The target is the quinol monooxygenase YgiN from Actinomycetota, or possibly one domain of it. The site considered here spans helices, strands and a loop, and mixes hydrophobic with charged side chains.

Target: MHVMIRSKVGAEHVERSLELLREVYAELDRVRPERLRYASYQLDDKVTFVAFAEMDGPEVLRPLEAFQRYRAALDEFCEDPPELTMLDEVGSYGFR

Starting nanobody: EVQLVESGGGLVQAGGSLGLSCSASGLTVSDNDMGWYRQAPGKQREFVARILYNGITYYADTVKGRFTISRDNAKNTVYLQMNSLKPEDTAVYYCSSSEFGVPRYWGQGTLVTVSS

This is the structural model for those sequences.
Amino acid sequence: MHVMIRSKVGAEHVERSLELLREVYAELDRVRPERLRYASYQLDDKVTFVAFAEMDGPEVLRPLEAFQRYRAALDEFCEDPPELTMLDEVGSYGFR
Amino acid sequence: EVQLVESGGGLVQAGGSLGLSCSASGLTVSDNDMGWYRQAPGKQREFVARILYNGITYYADTVKGRFTISRDNAKNTVYLQMNSLKPEDTAVYYCSSSEFGVPRYWGQGTLVTVSS
Repeated sequence: MHVMIRSKVGAEHVERSLELLREVYAELDRVRPERLRYASYQLDDKVTFVAFAEMDGPEVLRPLEAFQRYRAALDEFCEDPPELTMLDEVGSYGFR
Repeated sequence: EVQLVESGGGLVQAGGSLGLSCSASGLTVSDNDMGWYRQAPGKQREFVARILYNGITYYADTVKGRFTISRDNAKNTVYLQMNSLKPEDTAVYYCSSSEFGVPRYWGQGTLVTVSS
């Protein structure tokens, strides 16, 4: 399944959000969960973050401690709840 | 197929207490991250409390020490006990379940009004 996750954080939380995201990717590099593709982007407004995820099941991210710390921080940092959008893949190039 | 139904909202005086319930169907609350959000008139929906599948809880700073999230796995139900209520707690309260670390399913909401 493919999803897009959109989060908008308060400007004062941007640097901490980036630190926590770097910890998530450090954890992913160590754990190397199977059949997960995950990418995060910061938009030009600096406060909006978009992530794309592809995984076989919903449990891949749940046991990851850095991900849980990042998710918990978003509860404080976001004015609105993060938004999840289910995606249908139309195609891809260069994302192998 | 997933349904979340909130109940227990109503009118309560400041300093009072109120318990909310969220009955789930189409998912198992003990296998999911469950949460409560609220939306006051004219404001954006904000986080209140979360209980993770493993039982760990998180709270917004504005409710810590006053609100308690819990669940009854046998009844497939999540609860929010609200104590020491303030007029600022007036809002529609929404139950949610998260997928991929973000809310995906929402209940219809239950109105809580705290009068001074």

Numbering runs sequentially along each chain, not by an antibody scheme. Every structure and outcome below is computed, so even believable effects remain unmeasured. Each round alters the template, the best design so far. Substituted residues belong to the nanobody, and the residues they touch to the target.

Round 1 changes Arg50 to Lys in CDR2 and Glu99 to Leu in CDR3. Their original contacts are unknown, since the starting design has no reliable pose. The pair comes out ahead in the prediction and becomes the template. Lys50 lies against Ala72 and forms a salt bridge with Asp75, while Leu99 rests on Pro58 and Leu84. Those hydrophobic neighbors plausibly suit leucine better than glutamate, though either substitution could explain the gain.

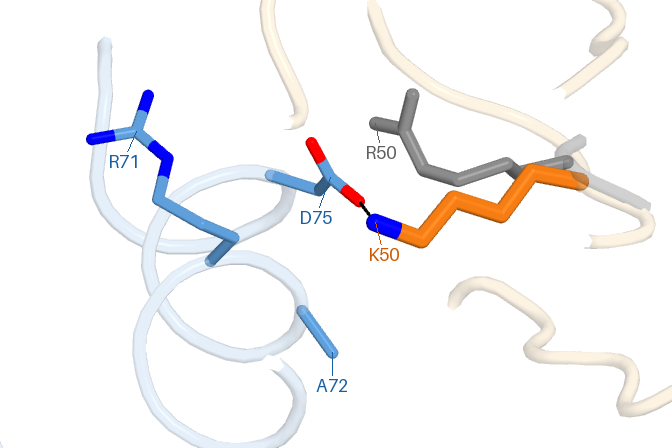
Arg50 to Lys near target Arg71, Ala72 and Asp75, with the old side chain gray, the new orange and the target's residues blue. In every panel, a dashed line is a polar contact in that particular model; the text follows the consensus of the predictions, so the two can differ.

Round 2 takes Tyr58 to Arg in CDR2 and Phe100 to Asn in CDR3. The tyrosine leans on Ala72, and the phenylalanine covers Met1, Val3, Met55, Pro58, Leu61 and Leu84. This variant ranks worse and is dropped. It has no reliable pose, so its contacts cannot explain why.

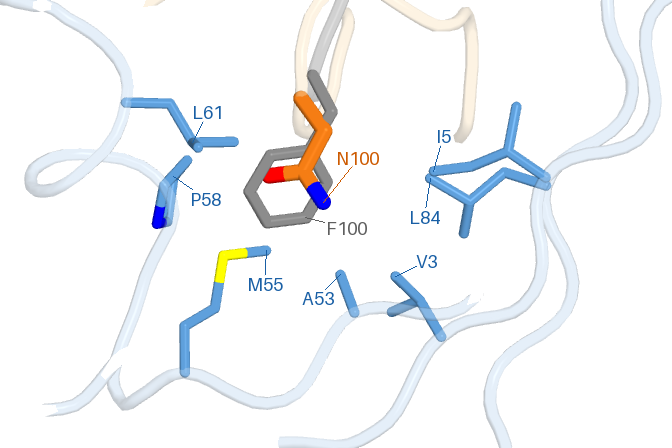
Phe100 to Asn among target Met55, Pro58, Leu61 and Leu84.

Round 3 combines Asp33 to Gln in CDR1, Lys50 to Met, and Arg104 to Ile in CDR3. Asp33 grazes Arg62, Lys50 pairs with Asp75, and Arg104 rests on Met86. The set is predicted to be very harmful, and no clear pose emerges. Methionine cannot form the salt bridge, which may be part of the cost.

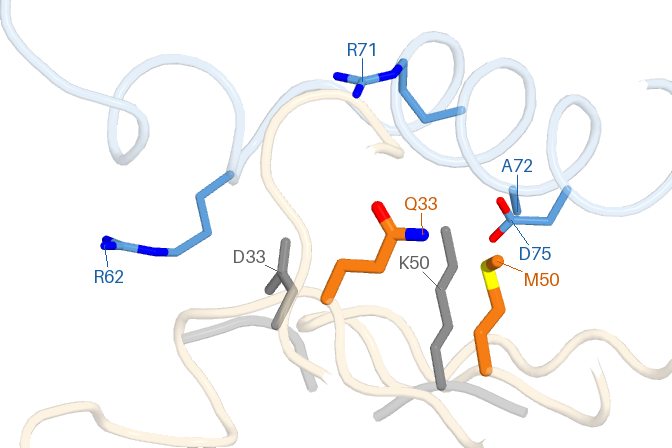
Lys50 to Met and Asp33 to Gln, with target Arg62 and Asp75.

Round 4 stays within CDR3: Phe100 to Asp, Gly101 to Leu and Val102 to Ile. Phe100 covers its hydrophobic patch, Gly101 brushes Arg71 and Asp75, and Val102 sits on Ile5, Pro82, Glu83 and Leu84. The design falls far behind in the prediction, with its placement uncertain. Burying a charge and enlarging two neighbors could each be costly.

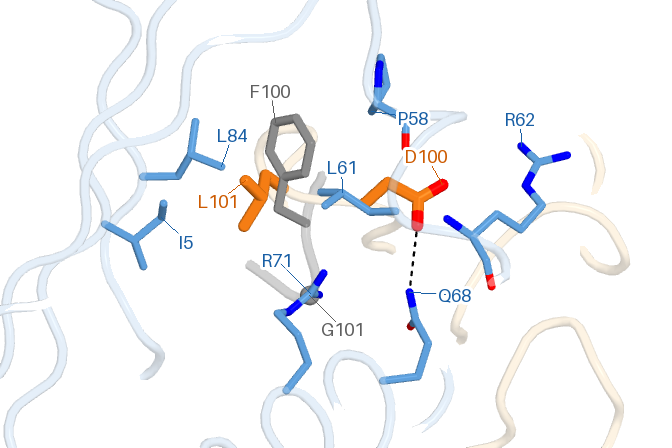
Phe100 to Asp and Gly101 to Leu near target Leu61, Arg71 and Leu84.

In round 5, Asp33 to Asn alters the light contact with Arg62, and Leu99 to Asn replaces the side chain on Pro58 and Leu84. By the model, the result is much less likely to bind. No dependable pose remains, perhaps because a polar amide suits leucine's hydrophobic partners poorly.

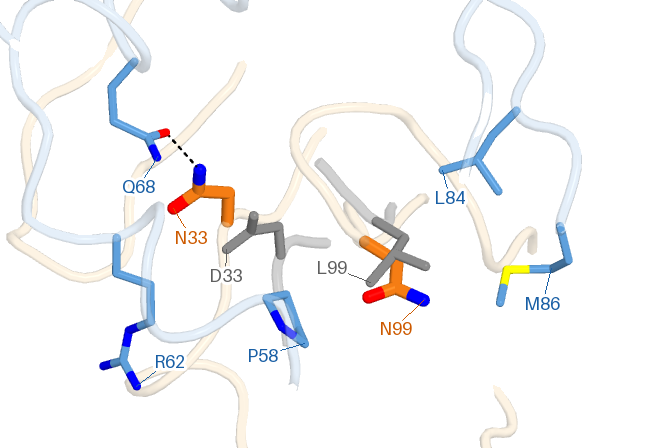
Leu99 to Asn and Asp33 to Asn, with target Pro58, Arg62 and Leu84.

Round 6 tries Leu99 to Met, again over Pro58 and Leu84, with Arg104 to Lys at Met86. The pair is predicted to be harmless but no improvement, so the template stays. Met99 keeps only Leu84, and Lys104 just reaches Met86. Preserving each side chain's character probably makes these lighter contacts tolerable.

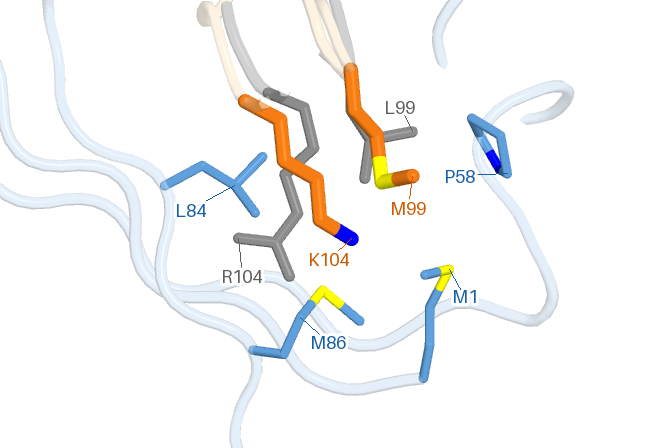
Leu99 to Met and Arg104 to Lys beside target Pro58, Leu84 and Met86.

Round 7 brings Phe100 to Trp, on the patch around Met55 and Leu61, and Val102 to Asp, by Ile5 and Pro82. Together they are expected to hurt badly, and the pose becomes unreliable. The larger ring may not fit, or the carboxylate may be stranded among hydrophobic groups.

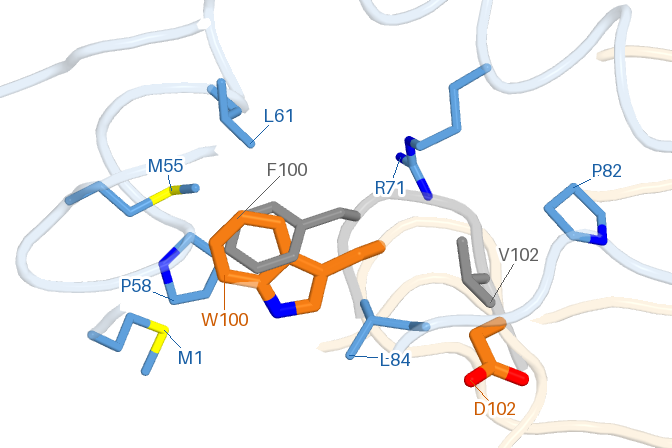
Phe100 to Trp and Val102 to Asp near target Met55, Leu61 and Pro82.

Round 8 returns Lys50 to Arg and changes Tyr58 to Trp. Both old residues touch Ala72, and the lysine also pairs with Asp75. The variant comes out behind in the prediction, without a settled pose. Since the positive charge is retained, shape or bulk is the likelier problem.

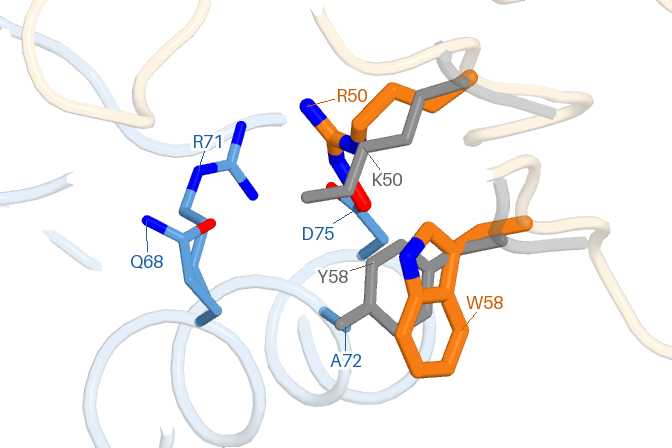
Lys50 to Arg and Tyr58 to Trp facing target Ala72 and Asp75.

Round 9 pairs Phe100 to Leu, on the hydrophobic patch, with Arg104 to Gln, at Met86. This design ranks better and takes over as template. Leu100 keeps Met55, Pro58, Leu61 and Leu84, and trades Met1 and Val3 for Ile5 and Phe67. Gln104 only skims Leu84. A branched side chain may fit the patch better than a flat ring, although the substitution at 104 could also contribute.

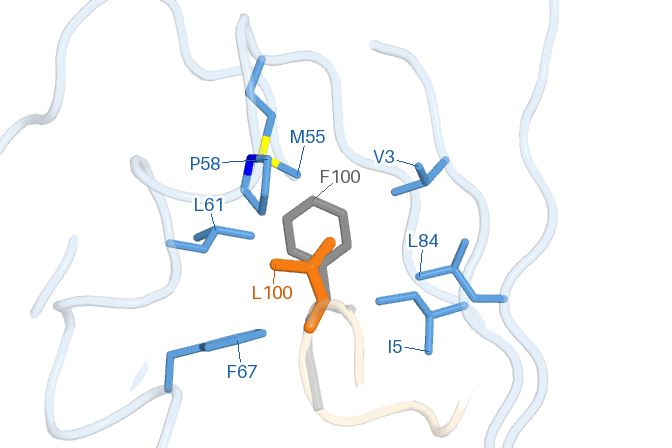
Phe100 to Leu amid target Ile5, Met55, Leu61 and Phe67.

Round 10 makes Tyr53 to Trp in CDR2, Tyr58 to Trp and Gly101 to Arg. The tyrosines lie on Arg62 and Ala72 respectively, and the glycine grazes Arg71, Asp75 and Pro82. The trio ranks far worse and yields no trustworthy pose. All three add bulk, so crowding is a reasonable guess.

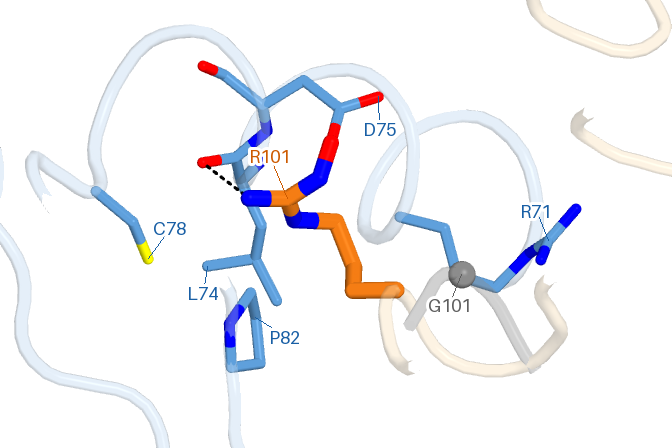
Gly101 to Arg near target Arg71, Asp75 and Pro82.

Round 11 introduces Asn54 to Asp in CDR2, Tyr58 to Arg and Leu100 to Asn. Asn54 has no lasting contact, Tyr58 touches Ala72, and Leu100 occupies the hydrophobic patch. The combination is predicted to be helpful and becomes the template.

Arg58 lies against Ala72, hydrogen-bonds to its backbone and forms a salt bridge with Asp75. Asn100 hydrogen-bonds to the backbone of Pro58 while touching Pro58, Leu61 and Phe67. Asp54 makes no lasting contact either. The nanobody's Gln44 and Arg45 now reach target Asp80 and Pro81, while its Lys50, Leu52 and Asp61 lose contacts with target Ala72, Gln68 and Glu76 respectively.

The new polar bonds probably repay the lost packing. Yet Arg58 and Asn100 ranked worse in round 2, so their value appears to depend on Asp54, Gln104 or both.

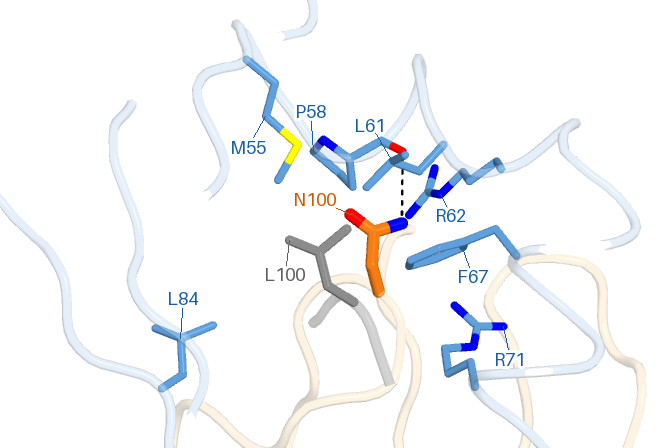
Leu100 to Asn beside target Pro58, Leu61 and Phe67.

Round 12 tests Arg58 to Lys, Leu99 to Ile and Gly101 to Tyr. Arg58 engages Ala72 and Asp75, Leu99 rests on Met55, Pro58 and Leu84, and Gly101 has no persistent partner. The model finds this variant far less likely to bind and cannot place it reliably. Lysine may not reproduce arginine's bonding, or the new shapes may distort CDR3.

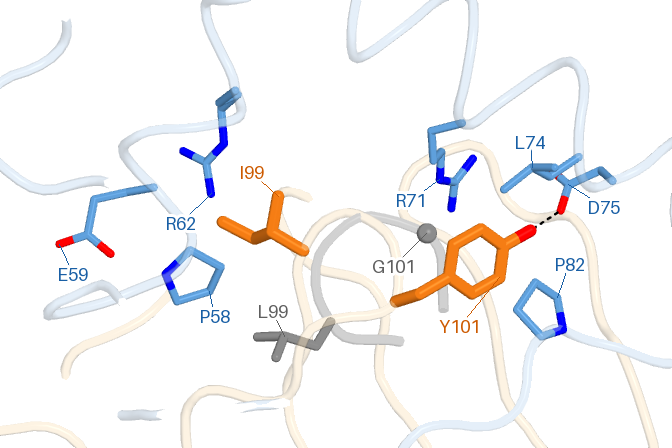
Leu99 to Ile and Gly101 to Tyr near target Pro58, Arg71 and Asp75.

Round 13 reverts Arg58 to Tyr and Asn100 to Phe, replacing the residues bonded to Ala72, Asp75 and Pro58. The design comes out far behind in the prediction. Tyr58 merely leans on Ala72, and Phe100 regains its broad hydrophobic contact. The nanobody's Tyr37 gains a hydrogen bond to target Asp75, while its Gln44 leaves target Asp80. In this setting, the polar pair seems worth more than aromatic packing.

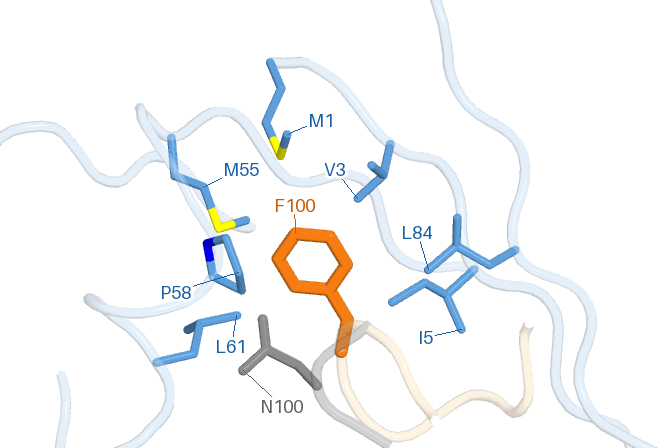
Asn100 to Phe against target Met1, Val3, Met55 and Leu61.

Round 14 changes Asp33 to Asn, Val102 to Trp and Pro103 to His. Asp33 now lacks a regular contact, Val102 sits on Ile5, Pro82 and Leu84, and Pro103 brushes Pro81, Pro82 and Leu84. These substitutions are expected to hurt greatly, and the pose is in doubt. Tryptophan may overfill valine's space, and losing proline may loosen CDR3.

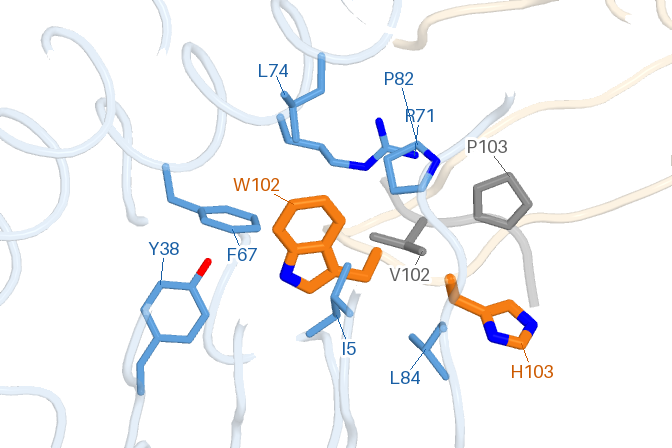
Val102 to Trp and Pro103 to His near target Ile5, Pro82 and Leu84.

Round 15 applies Asp33 to Tyr, Tyr53 to Asn and Arg58 to Gln. Asp33 has no fixed partner, Tyr53 lies on Arg62, and Arg58 holds Ala72 and Asp75. The variant ranks much worse, with no credible pose. Losing a salt bridge and an aromatic contact together could account for this.

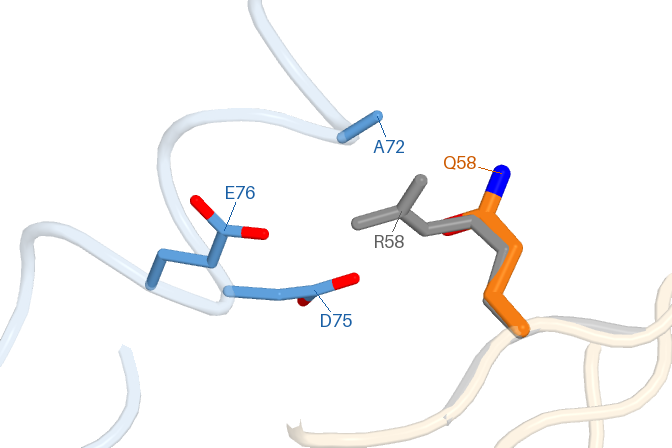
Arg58 to Gln near target Ala72, Asp75 and Glu76, with the variant laid onto the template's pose.

Round 16 joins Asp33 to Gln, at a position without steady contact, to Tyr53 to Trp, at Arg62. The predicted harm is large, and no firm pose results. Tryptophan may be too bulky, or Asp33 may matter in a way its contacts do not reveal.

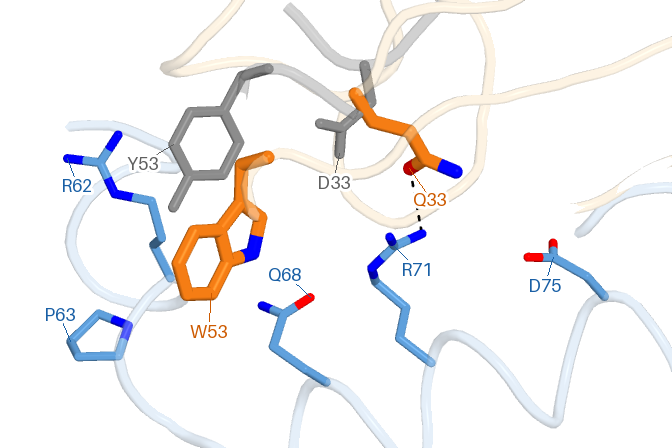
Tyr53 to Trp and Asp33 to Gln near target Arg62 and Gln68.

Round 17 makes Asp31 to Glu in CDR1 and Gln104 to Phe. Asp31 has a backbone hydrogen bond with Arg62, and Gln104 skims Leu84 and Met86. The pair ranks far worse. Glu31 keeps the bond and Phe104 settles on both hydrophobic residues, but the nanobody's Asn100 stops packing against target Pro58. CDR3 may have shifted, though these contacts hardly explain so large a drop.

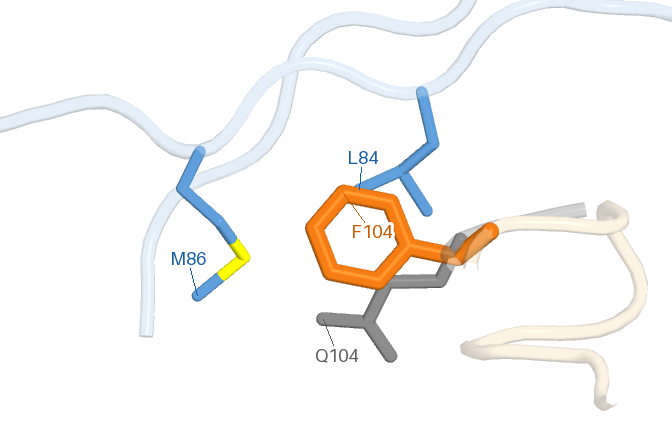
Gln104 to Phe beside target Leu84 and Met86.

The best design is therefore the round 11 template, carrying Lys50, Asp54, Arg58, Leu99, Asn100 and Gln104. It ranks far better than the start, although confidence in its predicted interface is only moderate.

Final nanobody: EVQLVESGGGLVQAGGSLGLSCSASGLTVSDNDMGWYRQAPGKQREFVAKILYDGITRYADTVKGRFTISRDNAKNTVYLQMNSLKPEDTAVYYCSSSLNGVPQYWGQGTLVTVSS

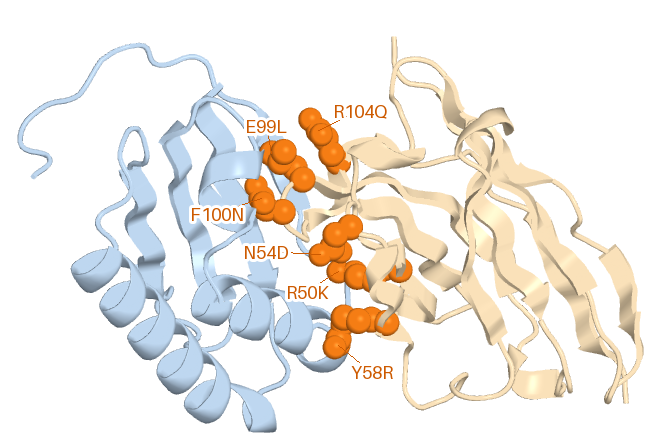
The final complex, with the target pale blue, the nanobody pale orange and side chains differing from the start as orange spheres.

For this target, the predictions favor positive side chains facing its Asp75, supplied by nanobody Lys50 and Arg58, the latter also bonding to the backbone of target Ala72. They favor modest hydrophobic residues, Leu99 and Val102, around target Leu84. Position 100 accepts leucine or, alongside Arg58, Asp54 and Gln104, an asparagine that bonds to the backbone of target Pro58. The nanobody's Asp31 and Tyr53 hold target Arg62, and its framework residues Tyr37, Arg45 and Trp106 meet target Pro81.

The predictions argue against acidic residues at 100 or 102, tryptophan at 53, 58, 100 or 102, and replacing Gly101 or Asp33. Because substitutions always came in groups, these warnings describe patterns and cannot fix blame on any single residue.